Engineer: This site on a DUF2250 domain-containing protein from a Thermoplasmata archaeon mixes greasy, mostly helical surface with acidic and basic side chains. How does a 66-residue minibinder cover the first while accommodating the second?

The target is: MYRHPKWMIMMAERELRELVLEILREEGDLTIAGMVRQLDKRGVKHHRLTVTGYLHAMADMGYLEVRSVPPAKLFSLRSSPKRTLYGVVGECARRITGGVGPSAVELTVGTLERVLDRPVFMSEVAEAGFTRTGNLRQLGKKERAEVAKHLEKCGVDVREGEPMFRAREVDTEKVDRLLDEALLDAMDARGERPREVVQTALTLEQFG

The starting binder is: MSEEERRRLEEIIEEARRYRPKAEEALRELARNPDGEVSLEAIEIILKAALYARLARIARRILRRA

Predicted complex (target, then binder):
Amino acid sequence: MYRHPKWMIMMAERELRELVLEILREEGDLTIAGMVRQLDKRGVKHHRLTVTGYLHAMADMGYLEVRSVPPAKLFSLRSSPKRTLYGVVGECARRITGGVGPSAVELTVGTLERVLDRPVFMSEVAEAGFTRTGNLRQLGKKERAEVAKHLEKCGVDVREGEPMFRAREVDTEKVDRLLDEALLDAMDARGERPREVVQTALTLEQFG
Amino acid sequence: MSEEERRRLEEIIEEARRYRPKAEEALRELARNPDGEVSLEAIEIILKAALYARLARIARRILRRA
């Protein structure tokens, strides 16, 4: 496992995704064959079937739109909604768990709890892209009141009666992976190269 | 462990220390915007601080073993 560190694998997967997105920003839309050629121009060679599967997976995950122009399909960038911390975390959780089910909700809330150092509001769960709370622990009346009092002192507007949640079971390795992927997504959105961050993480993995 | 490797680990710990107050300010900005609308820079700072806190913990563990 140390021969293929988690960060190296994660960065390799992200490199292809980011390259596809960059190509589509430049070209607008492309067929599968067009994408294969554009990747090849950049020294990235993949079998046509691999590119086909990858593009459809990206579309299923909401990165791309697919338009049928028989006998071909055209792939283009999907318009992105405004990014928030909650949206970034929720999207990463859905990718890591492979869906919108209870696992994604719990991972999202567990991550937000760590980052915010507080329970998570129902509105924040909704902003992260979830309509159900799965198996989250809802705060009881006393605990909610204590948290709300503290948050109001900190300038956080707490809606009367809004539920708050904590994660029941949290896989810390998945939280760590989520935070890393979310950071890289945020840097991509700002057009920043993650070279220094990646080098630092790779350096530490070598000491394992 | 080489002296260069030790210096690199100490740099990671110091970088984490520098990010902590920046992340605290970004979290205060987030608190003032309850719908979560903050700059992408603030989001990145929060997330980078979380990464460096974890990396610093690892670096301290390695230094203690040496």

Analyst: It lays its second helix along target Leu85, Leu183 and Leu204, with salt bridges to Asp176, Asp180 and Arg190, while its first helix meets Thr200, Leu204 and Phe207. All structures and outcomes here are computed, and none has experimental support. Each variant is compared with the template, the best design so far.

Engineer: Is Arg8Ala+Leu9Ile likely to harm binding?

Analyst: No, it is predicted to be neutral, so the template stays. In the binder's first helix, Arg8 only grazes target Thr203, and alanine makes no lasting contact. Ile9 keeps leucine's contact with target Phe207 and adds Leu204, so the hydrophobic cover seems preserved.

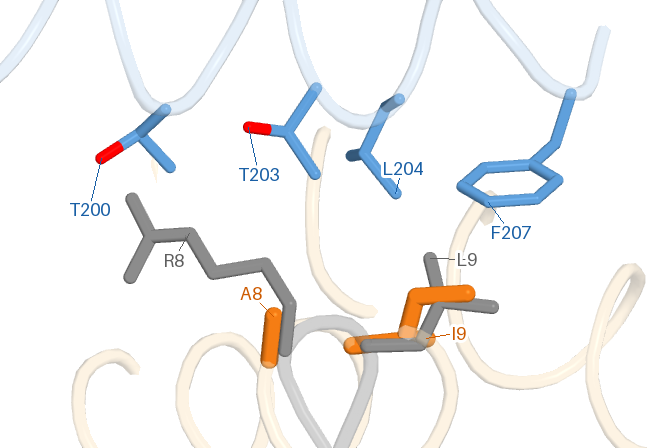
Arg8Ala+Leu9Ile near target Thr200, Thr203, Leu204 and Phe207, with old side chains gray, new ones orange and target residues blue. Here and below, any dashes link polar atoms that lie close in one sampled model; some don't hold up in repeat predictions, and the text doesn't count them.

Engineer: What would you expect Arg8Lys+Glu37Met to do to binding strength?

Analyst: Probably weaken it greatly. Lys8 has no stable contact. In the binder's loop, Met37 lies against target Lys82, Arg83 and Thr84, where glutamate only brushes Lys82, and binder Val38 gains a backbone hydrogen bond to Arg83. However, binder Leu9 loses target Phe207 and binder Leu51 loses target Trp7. The gains at the loop may come at the expense of how the helices sit, though neither mutation can be blamed alone.

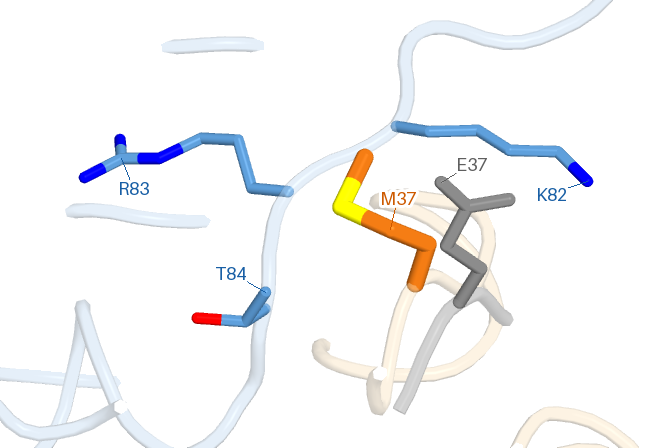
Glu37Met beside target Lys82, Arg83 and Thr84.

Engineer: Is Leu51Phe deleterious to binding?

Analyst: No, it is predicted to be advantageous, and it becomes the template. Leu51, in the second helix, touches target Trp7 and Leu183. Phenylalanine keeps both and reaches Val197 and Ala201, while binder Lys48 gains target Met187. The larger ring plausibly fills a hydrophobic hollow that leucine leaves partly empty.

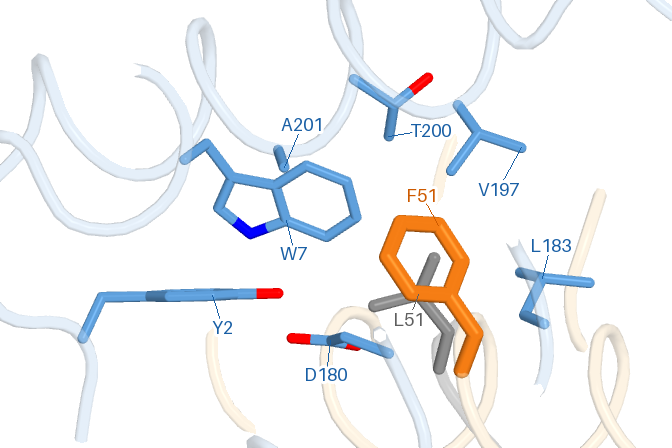
Leu51Phe among target Trp7, Leu183, Val197 and Ala201.

Engineer: Could Phe51Arg weaken the interaction?

Analyst: Yes, it likely weakens it severely, and we keep phenylalanine. No reliable binding arrangement emerges, so there are no new contacts to read. Putting a charge among target Trp7, Leu183, Val197 and Ala201 would presumably strip it of water with little compensation.

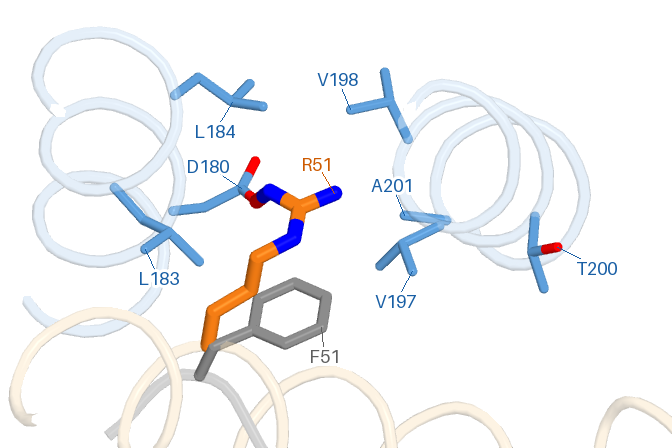
Phe51Arg near target Asp180, Leu183, Val197 and Ala201.

Engineer: Is Ile58Thr expected to increase affinity?

Analyst: No, little change is expected, and the template stands. Both side chains rest on target Leu204 from farther along the second helix, and binder Arg57 now comes near the like-charged target Arg114. Threonine is branched like isoleucine and retains a methyl group, which may suffice here.

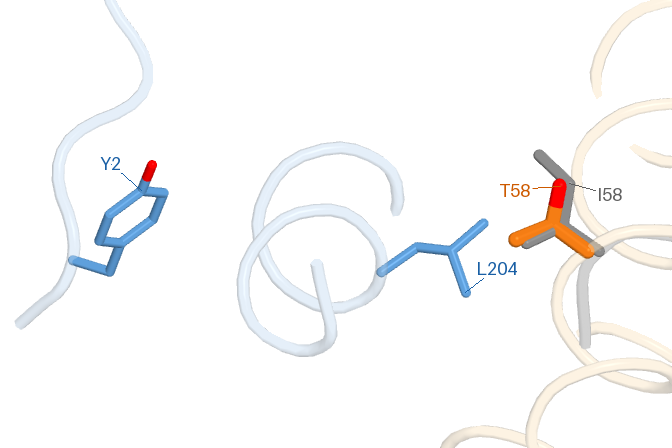
Ile58Thr with target Tyr2 and Leu204.

Engineer: Is the Glu5Ile+Glu41Asp variant worse at binding than the template?

Analyst: Yes, it is predicted to be worse. Ile5, early in the first helix, meets target Phe207 as glutamate does. Asp41, in the second, stays against target Arg190 and adds a salt bridge. Those contacts don't explain the decline. Aspartate generally suits helices less well than glutamate, but its effect isn't isolated here.

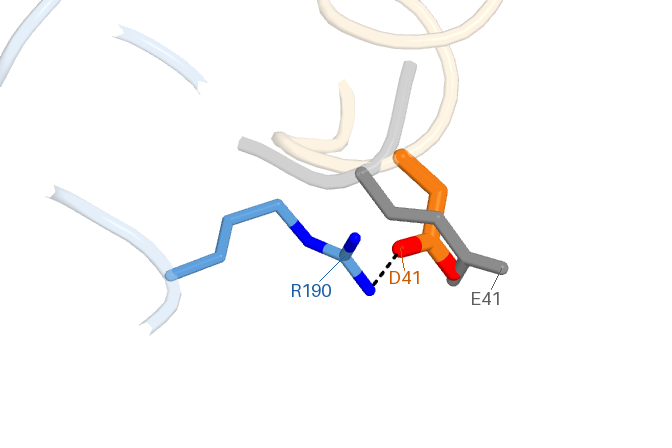
Glu41Asp beside target Arg190.

Engineer: Is Leu9Trp+Tyr52Asn likely to be harmful?

Analyst: Yes, likely very harmful. Trp9 gives up leucine's contact with target Phe207 and only skims Leu204. Asn52, in the second helix, loses tyrosine's light touch on Thr200. Binder Glu5, Ile12 and Lys48 also lose their contacts with target Phe207, Thr200 and Met187, respectively. The bulky indole may displace the first helix, although losing tyrosine could contribute.

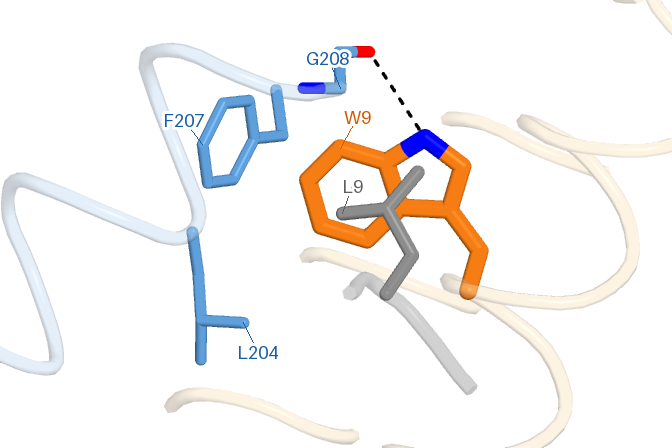
Leu9Trp near target Leu204 and Phe207.

Engineer: What should Glu44His do to binding, if anything?

Analyst: Probably weaken it, so the template stays. Glu44, in the second helix, lies against target Met187 and pairs with Arg190, but sits near the like-charged Glu192. Histidine hydrogen-bonds to both charged residues, yet loses Met187. Binder Leu40 and Glu41 also stop packing against Arg190, although Glu41 gains a salt bridge to it. The new polar bonds apparently don't repay the lost packing.

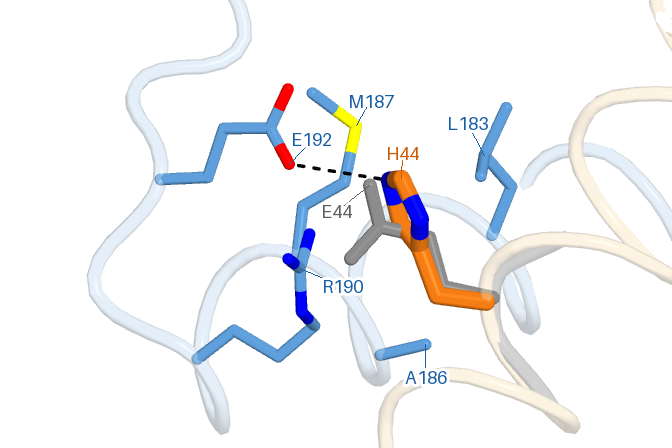
Glu44His near target Met187, Arg190 and Glu192.

Engineer: Is Glu41Gln+Ile58Val deleterious?

Analyst: No, the prediction is neutral, and neither mutation is kept. Gln41 still leans on target Arg190, and Val58 on Leu204. This suggests that position 41 can do without its charge, and again that position 58 accepts a smaller branched residue.

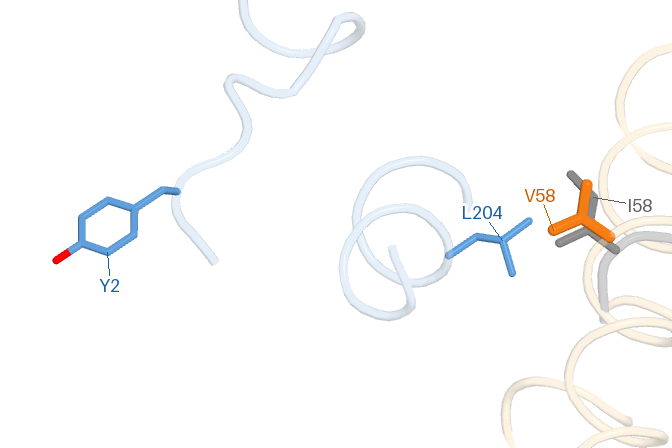
Ile58Val with target Tyr2 and Leu204.

Engineer: Could Lys48Asp+Ala50Met weaken the interaction?

Analyst: Yes, it likely weakens it drastically, leaving no trustworthy model of the complex. In the template's second helix, Lys48 lies across target Leu183 and Met187, and Ala50 meets Leu179. Aspartate lacks lysine's long hydrocarbon stem and brings negative charge toward target Glu192, while methionine may be too big for alanine's space. Either could be responsible.

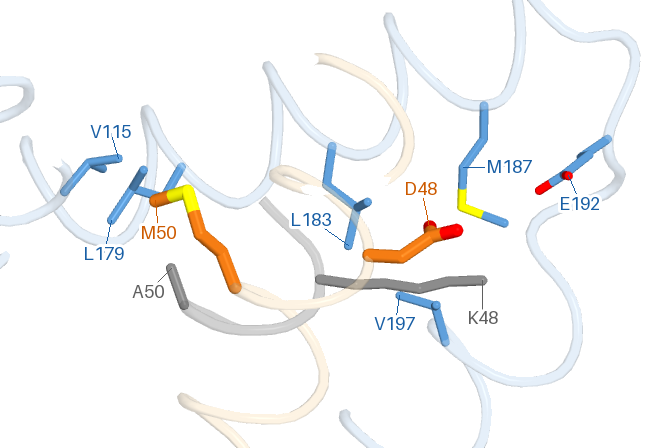
Lys48Asp+Ala50Met laid onto the template's pose, near target Leu179, Leu183, Met187 and Glu192.

Engineer: Is Glu37Asp+Glu44Ile expected to increase affinity?

Analyst: Yes, an increase is expected, and both mutations join Phe51 in the template. Asp37 keeps the salt bridge that glutamate makes to target Lys82 in the preceding template. Ile44 gives up the bridge to Arg190, but removes the repulsion with Glu192 and nestles against Ala186, Met187 and Arg190. Binder Leu40 trades target Arg83 for Ala186 and Ala189, and binder Ala31 gains target Val156. Better nonpolar packing is a plausible cause, though the credit belongs to the pair.

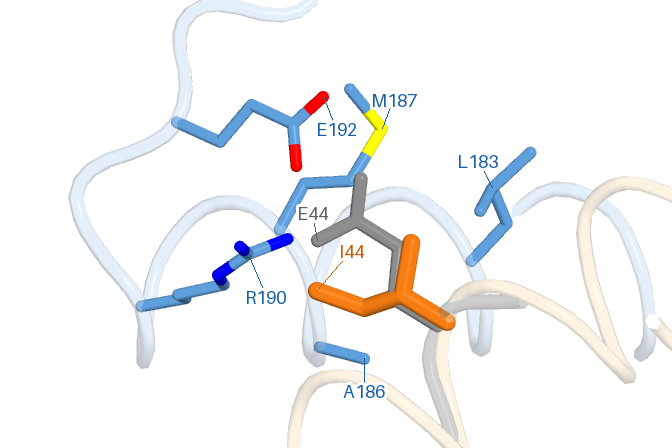
Glu44Ile among target Ala186, Met187, Arg190 and Glu192.

Engineer: Does Leu47Val bind worse than this template?

Analyst: Yes, it is predicted to, so leucine stays. Leu47, in the second helix, spans target Leu85, Ala182 and Leu183. Valine holds the last two and picks up Leu179, but loses Leu85. It is probably too short to bridge the two target helices.

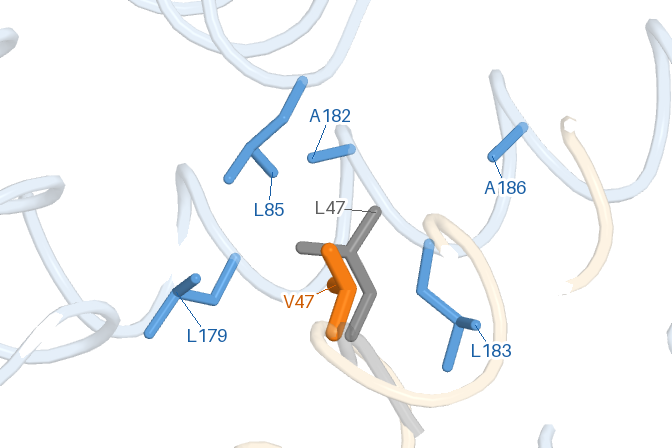
Leu47Val among target Leu85, Leu179, Ala182 and Leu183.

Engineer: Is Glu15Gly+Leu40Phe likely to harm binding?

Analyst: Yes, likely harmful. Gly15 removes a repulsion between the first helix and target Glu196. Phe40, near the start of the second helix, keeps leucine's contacts with target Ala186, Ala189 and Arg190 and adds Arg83 and Val88. These contacts alone don't account for the loss. Glycine may destabilize its helix, or the ring may fit awkwardly.

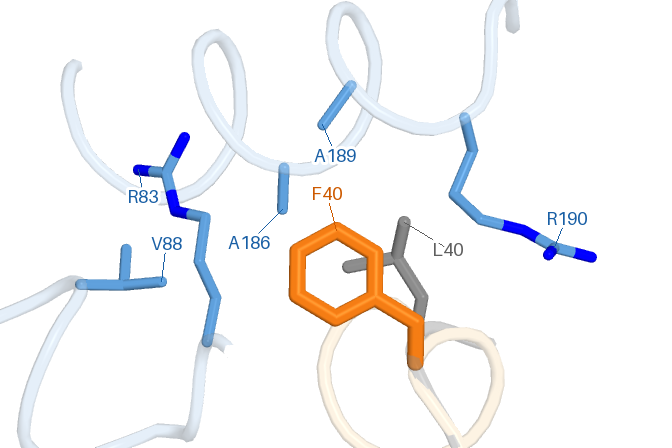
Leu40Phe among target Arg83, Val88, Ala186, Ala189 and Arg190.

Engineer: What would you expect from Glu5Arg+Arg8Phe?

Analyst: Probably no real change in binding, so the template holds. Arg5 meets target Phe207 as glutamate does. Phe8 spreads over Thr200, Thr203, Leu204 and Phe207, where arginine only grazes Thr203. Meanwhile, binder Arg54 loses its salt bridge to target Asp176, and binder Leu55 loses target Thr200. Gains on one helix may offset losses on the other.

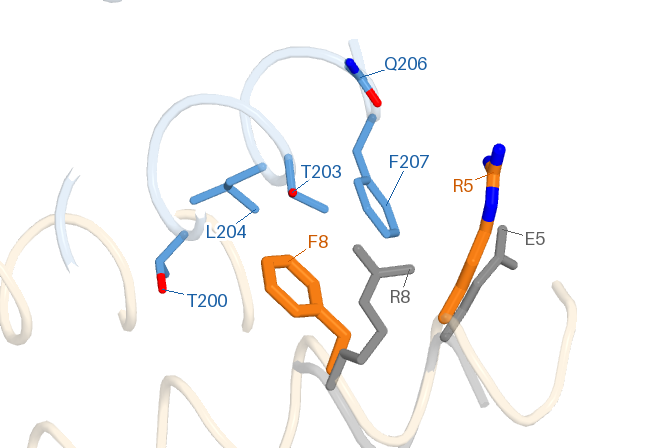
Glu5Arg+Arg8Phe beside target Thr200, Thr203, Leu204 and Phe207.

Engineer: Is Ile44Tyr deleterious to binding?

Analyst: Yes, it is predicted to be, and isoleucine stays. Tyrosine keeps target Ala186, Met187 and Arg190, adds Leu183 and hydrogen-bonds to Glu192. But binder Leu40 loses Ala186, Ala189 and Arg190. As with histidine, a ring at 44 seems to gain polar bonds while dislodging its neighbor.

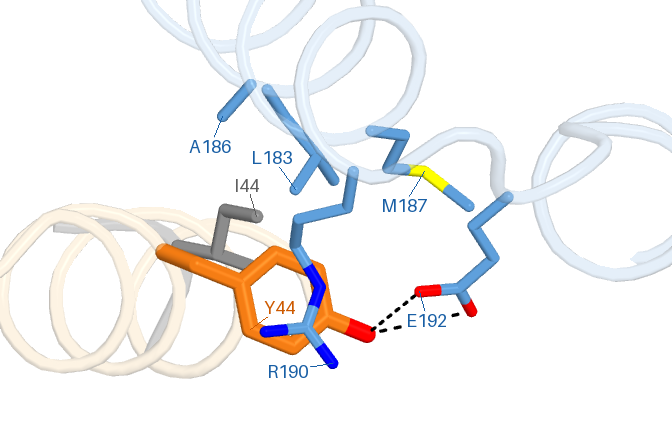
Ile44Tyr among target Leu183, Ala186, Met187, Arg190 and Glu192.

Engineer: Could Asp35Glu weaken the interaction?

Analyst: Unlikely; predicted binding stays similar, and the template is unchanged. Either acid in this binder loop makes only glancing contact with target Thr84, Tyr86 and Glu127, so the extra methylene probably has little to act on.

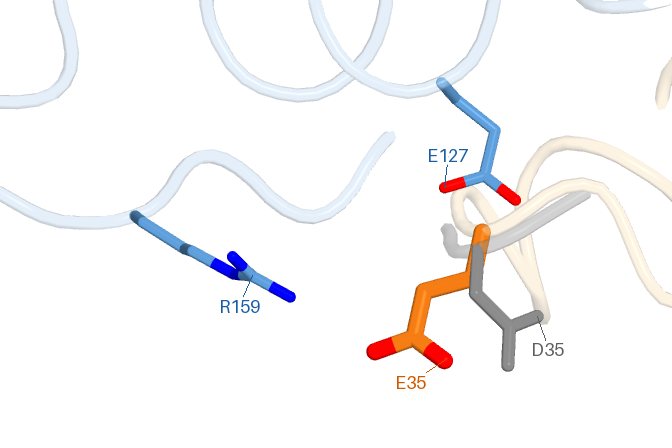
Asp35Glu near target Glu127 and Arg159.

Engineer: Which design comes out best overall?

Analyst: The one carrying Glu37Asp+Glu44Ile+Leu51Phe. It is predicted to bind far better than the starting design, with a confidently modelled interface.

Its sequence is: MSEEERRRLEEIIEEARRYRPKAEEALRELARNPDGDVSLEAIIIILKAAFYARLARIARRILRRA

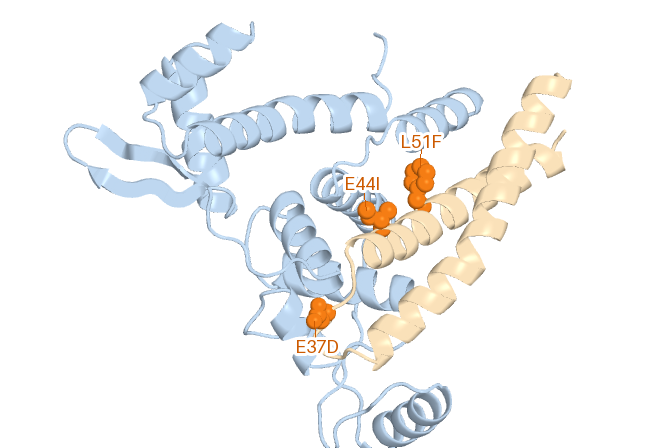
The whole final complex, with the target pale blue, the binder pale orange and side chains that differ from the start as orange spheres.

Engineer: What does this target want from a binder?

Analyst: The predictions favor a well-fitted hydrophobic stripe along the binder's second helix. That means phenylalanine at 51 for the hollow formed by target Trp7, Leu183, Val197 and Ala201, leucine at 47 to reach Leu85, and aliphatic residues at 40 and 44 over Ala186 and Arg190. Leucine or isoleucine at binder position 9 covers target Phe207.

Around that stripe, the favored design pairs binder Asp37, Glu41, Lys48 and Arg54 with target Lys82, Arg190, Glu192 and Asp176 plus Asp180, respectively. Binder positions 35 and 58 appear tolerant of the modest substitutions tried.

The predictions argue against arginine at 51, shortening 47, and histidine or tyrosine at 44. They also disfavor Lys48Asp+Ala50Met and Leu9Trp+Tyr52Asn, among other pairs whose individual effects remain unresolved. Above all, they favor added contacts that leave the neighboring packing intact.